# Substitutions in a minibinder against a YlbF family regulator

The target is a YlbF family regulator from Vallitalea.

Target sequence: MDIEKKTMEIINLIKNTEEFKNAKDIRSRILKDANLTAMIKNFQSRQAELYRRNLPPQQMELEMKKIADNFERMSSNTIIKDYAQAVQQVQGIIYNSNMTILESIDEELNI

Starting binder: GLSLLGGFFLGFMYAVYNTKDKEGLEKRRKEFERMEKAARKRLEKAEAKDEKDEDNDEAIEFYKQLIWFAEFFQGYVDLRLKKFD

The predicted pose of the binder on its target:
Amino acid sequence: MDIEKKTMEIINLIKNTEEFKNAKDIRSRILKDANLTAMIKNFQSRQAELYRRNLPPQQMELEMKKIADNFERMSSNTIIKDYAQAVQQVQGIIYNSNMTILESIDEELNI
Amino acid sequence: GLSLLGGFFLGFMYAVYNTKDKEGLEKRRKEFERMEKAARKRLEKAEAKDEKDEDNDEAIEFYKQLIWFAEFFQGYVDLRLKKFD
């Protein structure tokens, strides 16, 4: 029995949460709609492209504002907004689990 | 494909977008600042290692992406905070 095997068990538990099932359901609905799929893929591609360009700080700030404005316009679509929220909720589960582990271990190792 | 953190980028966009009060935005900014500082320390340690380690090269790229990620969201929070001044 090792930590790697138990980690896979934790991953499976996360995949069985209501939050994860909700995110997967909304994702499935987006993938059935070519326009919504294109909106998400285009947004994620712009983020990845901005990383690769390694822009000077002033240009980076301008592109960040464009991405933020784009996200805010996309969020007027309820399905897009609900998906982003569902992903954020899954992120919260992962964060809380990691913090619980760290706090429990730190409590026993702290002098 | 997209970056390693591409899926989580959308969730953090929502987290900042949906935080409506100044105190909440300031807390999120500090969270991203901590993320950046931790990633920079790990990058510095990884870059000090022997170049022949392929797993280390992957870690270096991951930490660079994480630093960029944290800096991007600090900027987004700052854009949102301007509405309170």

All structures here are models, and every effect on binding is predicted from them rather than measured.

## L10Y+K82R

Binder L10, on helix 1, lies against target F43, F71, Y83 and A84, while K82, on helix 3, forms a salt bridge with target E61. The mutant ranks worse than the parent, meaning the best design so far, and is dropped.

R82 keeps the salt bridge. Y10 reaches target I40 and M74 but loses Y83, so I suspect the ring fits this hydrophobic patch less well than leucine, although the substitutions are not tested separately.

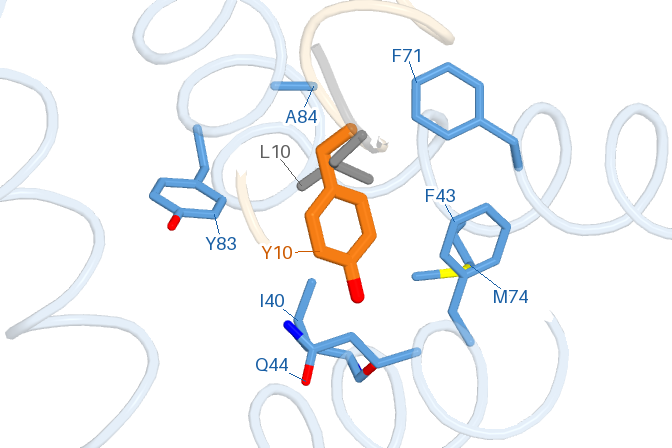
L10Y beside target F43, F71, Y83 and A84, with the old side chain gray, the new one orange and target residues blue. Here and below, any dashes link polar atoms that lie close in one sampled model; a bond that most other predictions lack is treated as absent in the text.

## F72Y

On binder helix 3, F72 rests on target L50, M64 and I67. Adding a hydroxyl is predicted to be neutral, and the parent stays.

Y72 touches target M64 and hydrogen-bonds to its backbone, but gives up L50 and I67. The polar gain may simply offset the lost packing.

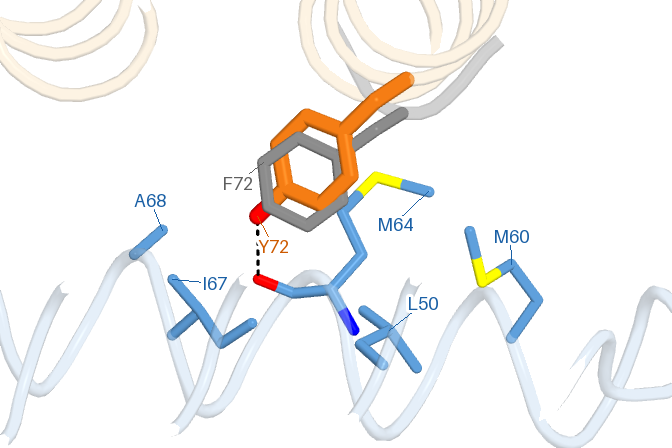
F72Y near target L50, M60, M64 and I67.

## L10R+G11M+W68M

Binder L10 occupies the patch around target F43 and F71, and neighboring G11 grazes target A84, V87, Q88 and Q91. On helix 3, W68 covers target Q47, L50, Y51 and M60. The modelled interface deteriorates sharply, and the mutant is discarded.

It cannot be placed reliably on the target, so there are no new contacts to read. Burying a charge, crowding the glycine site and removing a broad indole could each contribute.

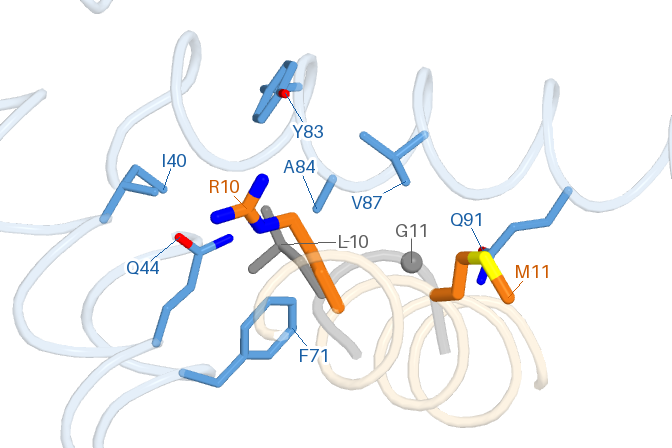
L10R and G11M laid onto the parent's pose, near target F71, Y83, A84 and V87.

## A15L

Binder A15, on helix 1, touches target Q88. With leucine here, the mutant scores level with the parent and is not kept. L15 still meets only that glutamine, so the extra carbons apparently find little to cover.

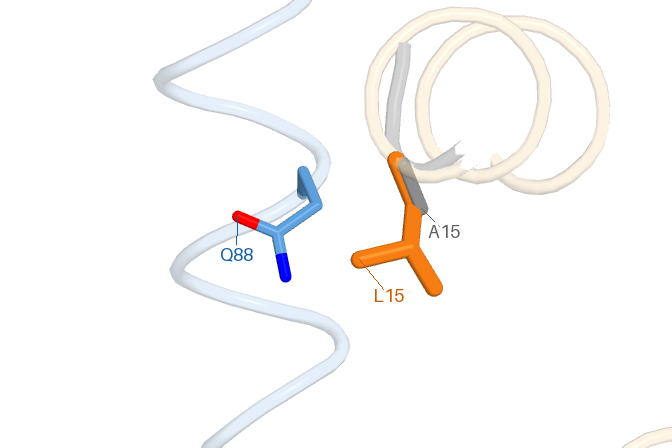
A15L beside target Q88.

## L5A

L5, early in binder helix 1, makes no consistent contact with the target. Trimming it to alanine is predicted to be beneficial, and this mutant becomes the parent.

A5 has no regular partner either. Elsewhere, binder F72 gains target M60 and binder L79 gains target E61, while binder M13 loses target F43. The helices may settle differently, but no direct contact explains the gain.

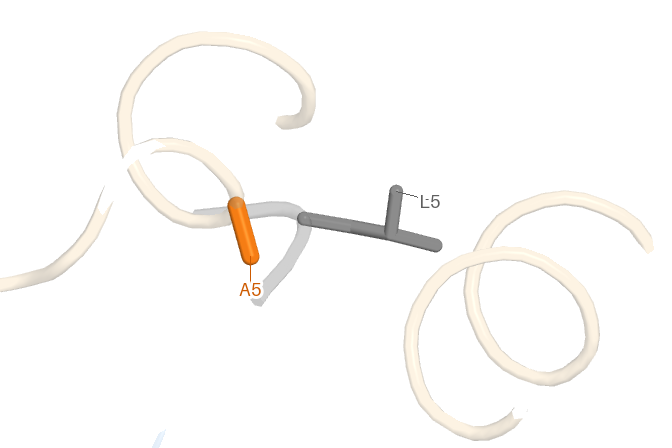
L5A, with no target residue close enough to draw.

## G7T+F8L

On binder helix 1, G7 only skims target Q44, V87 and Q91. F8 leans on target Q91 and makes a backbone hydrogen bond to it. The modelled interface improves, and both substitutions are carried forward.

T7 now sits against target V87, L8 retains the backbone bond, and binder L2 picks up target K41. Threonine plausibly fills space that glycine leaves empty, though the credit belongs to the pair.

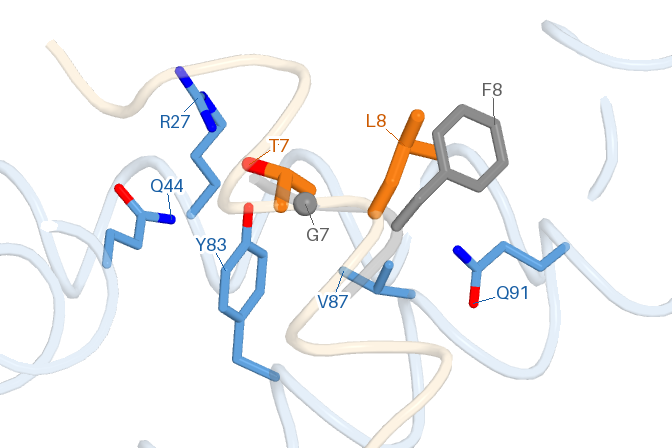
G7T and F8L near target Q44, V87 and Q91.

## R34Q+L79V

In the parent, R34 on helix 2 hydrogen-bonds to target Y95 and touches M99, while L79 on helix 3 contacts target E61 and K65. The ranking hardly moves, so neither substitution is retained.

Q34 reproduces the arginine's contacts, suggesting that the charge is dispensable. V79 loses target K65, and binder Y17 gains a hydrogen bond to target E72, changes that may be minor or may cancel.

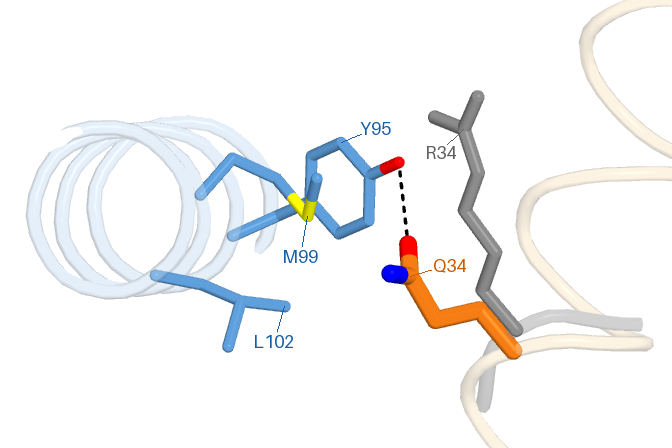
R34Q beside target Y95, M99 and L102.

## A38M

Binder A38, on helix 2, has no persistent partner on the target. Methionine is predicted to leave binding about the same, and the parent stands. The longer side chain also finds no lasting contact, which probably explains the indifference.

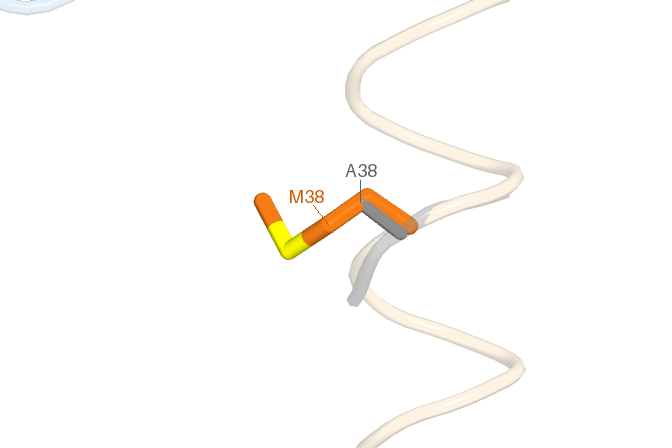
A38M, with no target residue near enough to show.

## T7L+M13H+G75Y

On binder helix 1, T7 meets target V87 and M13 meets target A68 and F71. G75, on helix 3, just brushes target M64. This mutant scores far below the parent and is set aside.

L7 keeps target V87, and H13 lies among target F43, I67 and F71. Y75 contacts target E61, M64 and K65, with a hydrogen bond to that glutamate's backbone. Despite further gains elsewhere, binder L2 loses target R27 and L31. A polar imidazole in hydrophobic surroundings may be costly, or added bulk may shift the binder; the combination cannot tell us which.

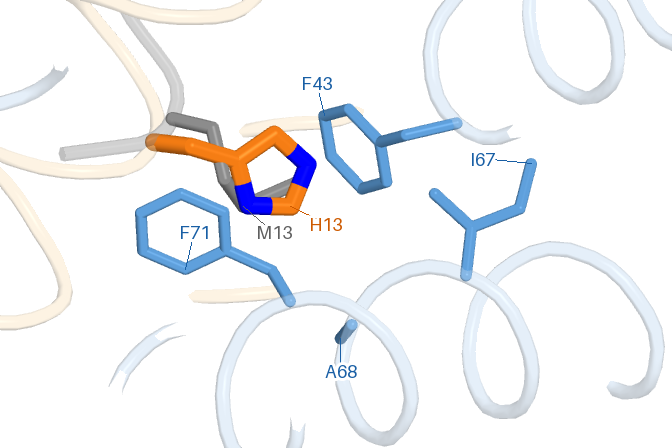
M13H among target F43, I67, A68 and F71.

## G11S+Y14L+E31R

Binder G11 lightly contacts the target helix around V87 and Q88, and Y14, a turn along helix 1, spans target F71, K81, A84, Q85 and Q88. On helix 2, E31 rests against target Y95. Together the substitutions are predicted to weaken binding, and none is kept.

S11 presses on target V87 and Q88, L14 loses target Q88, and R31 makes a backbone hydrogen bond to target Y95. Binder L8 loses its bond to target Q91, and binder L10 loses target Y83. Even serine may push helix 1 outward, although removing the tyrosine ring is another candidate.

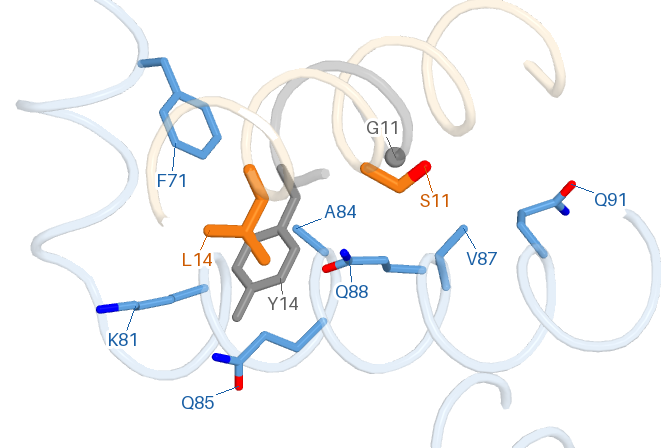
Y14L and G11S facing target F71, A84, Q85, V87 and Q88.

## L10A+L79P

Binder L10 nestles among target F43, F71, Y83 and A84, while binder L79 lies on target E61 and K65. The pair is predicted to be deleterious, leaving the parent in place.

A10 scarcely reaches the aromatic patch, and P79 holds no stable contact. Binder Y76 loses target A68, and the salt bridge from binder K82 disappears. An underfilled patch and a proline-distorted helix 3 are both plausible causes.

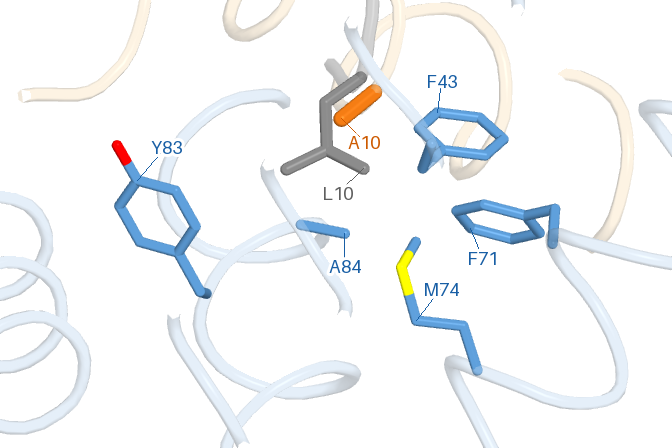
L10A facing target F43, F71, Y83 and A84.

## F12W+Y17S+F69Q

On binder helix 1, F12 contacts target Q91 and makes a backbone hydrogen bond to it, and Y17 lies over target F71 and E72. F69, on helix 3, touches target Q47. The mutant ranks better and takes over as parent.

W12 preserves the phenylalanine's interactions, S17 retains only target F71, and Q69 nearly lets go of target Q47. The gains lie elsewhere: binder S3 makes a backbone hydrogen bond to target Q44, binder R34 forms a salt bridge with target E103, and binder E61 settles against target Y51. Shedding aromatic bulk may let the binder seat better, but no substitution is isolated.

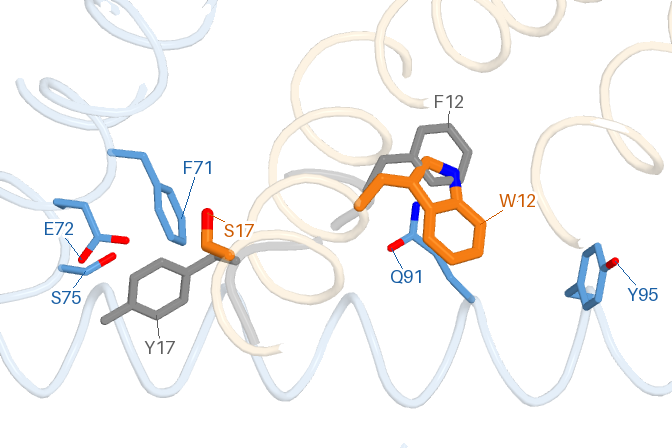
Y17S and F12W near target F71, E72, Q91 and Y95.

## L10Y+Y14H+M35S

Binder L10 still fills its aromatic patch, with binder Y14 alongside on target F71, A84, Q85 and Q88. M35, on helix 2, has only a glancing contact with target Y95. Here the modelled interface deteriorates, and the parent is retained.

Y10 keeps the leucine's partners, adds target I40 and hydrogen-bonds to the backbone of target I80. H14 loses target Q88, and S35 remains marginal. Tyrosine at 10 and a smaller residue at 14 have each accompanied a decline before, so either could be responsible.

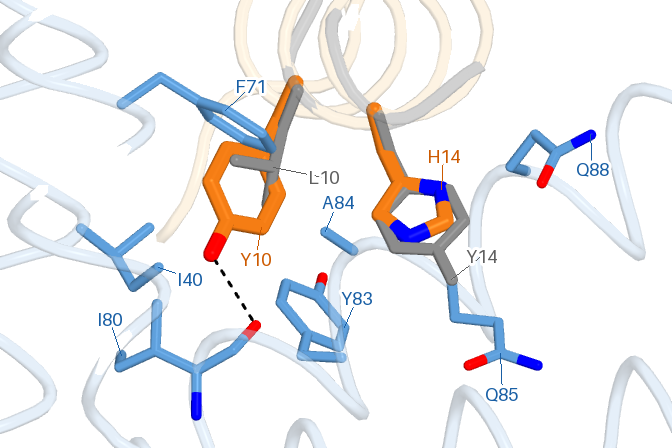
L10Y and Y14H near target I40, F71, I80, A84 and Q88.

## E31R

Binder E31 lies against target Y95 and makes a backbone hydrogen bond to it. Reversing the charge is predicted to be neutral and is not adopted. R31 keeps the packing without the bond, suggesting that either long side chain can serve against this ring.

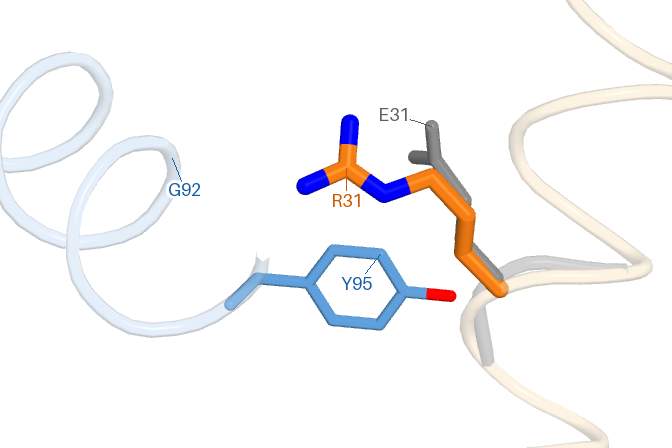
E31R beside target G92 and Y95.

## L2Q+Q65M+F72V

L2, in the binder's N-terminal loop, contacts target R27, L31, I40 and K41, with a backbone hydrogen bond to R27. On helix 3, Q65 hydrogen-bonds to target Q47 and touches Y51, while F72 covers target M60 and M64. Scoring below the parent, this mutant goes no further.

Q2 is left with a faint contact to target R27, and M65 loses the hydrogen bond, whereas V72 still reaches the methionines. The backbone bonds from binder S3 and W12 also go. My guess is that polar glutamine releases the loop from a hydrophobic site, though the other substitutions may share the blame.

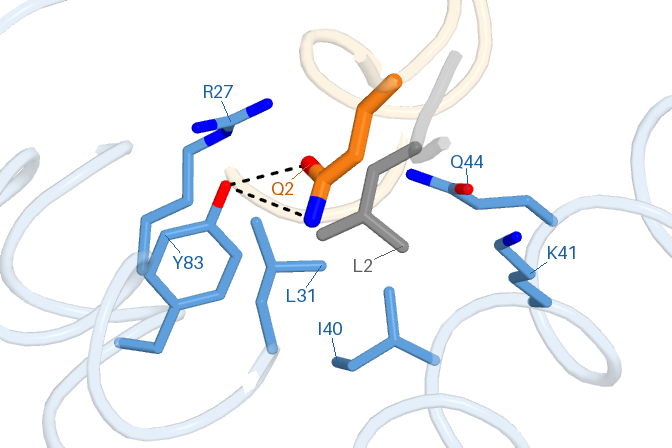
L2Q near target R27, L31, I40 and K41.

## F72Y in the current parent

Binder F72 now rests on target M60 and M64. In this background tyrosine ranks worse, so phenylalanine stays.

Y72 again bonds to the backbone of target M64, but it loses M60, and binder K82 loses its salt bridge to target E61. In neither background does the hydroxyl bring a gain, and the lost salt bridge may be what tips an earlier even trade into a loss.

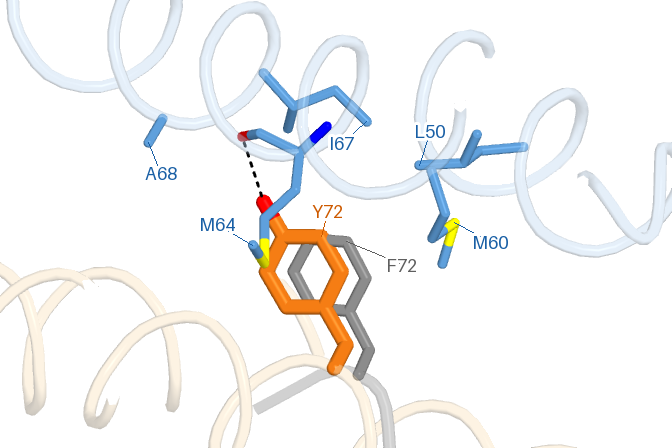
F72Y in the current parent, near target L50, M60, M64 and I67.

## R34I

Binder R34 touches target M99 and pairs with target E103. Isoleucine leaves the ranking essentially unchanged and is not taken up.

I34 makes only slight contact with target Y95 and M99, and the salt bridge is gone. That ion pair seems to contribute little, perhaps because water competes for it.

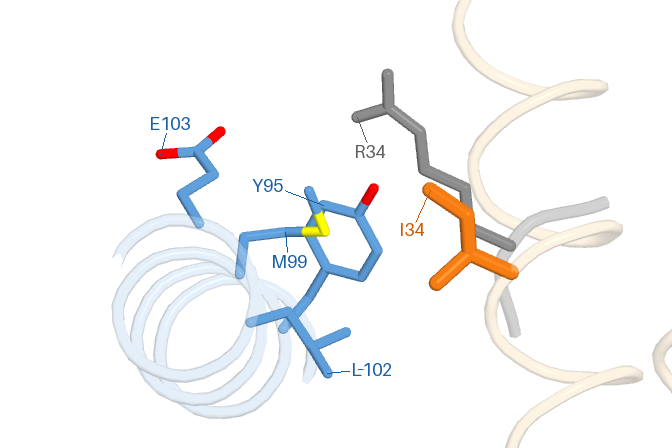
R34I near target Y95, M99 and E103.

## The resulting design and what the predictions favor

The best design is L5A+G7T+F8L+F12W+Y17S+F69Q. It ranks far better than the start, and its interface is modelled with confidence.

Final binder: GLSLAGTLFLGWMYAVSNTKDKEGLEKRRKEFERMEKAARKRLEKAEAKDEKDEDNDEAIEFYKQLIWQAEFFQGYVDLRLKKFD

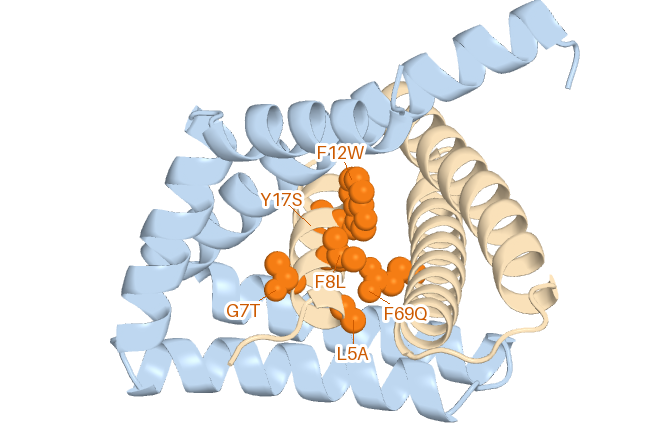
The final complex, with the target pale blue, the binder pale orange and side chains that differ from the start as orange spheres.

The predictions favor a hydrophobic face on binder helix 1, with F9, L10, M13 and Y14 covering the target surface around F43, F71 and A84. Leucine at 10, glycine at 11 and tyrosine at 14 look worth keeping, since every mutant that replaces them ranks lower, though always with other substitutions present. Binder T7 meets target V87, and backbone bonds from positions 8 and 12 engage target Q91.

On helix 3, the favored design lays aromatic W68 on target L50 and Y51, and F72 on target M60 and M64. Polar binder E61, Q65 and K82 pair with target Y51, Q47 and E61, respectively. In the loop, hydrophobic L2 appears to anchor the binder near target L31 and I40.

Binder positions 15, 31, 34 and 38 tolerate the substitutions tried, and smaller side chains are favored at 5 and, within a combination, at 17 and 69. The predictions argue against tyrosine at 72 and, less certainly because the substitutions come in groups, against charge or a size change at 10, polar residues at 2 and 13, bulk at glycines 11 and 75, and proline in helix 3.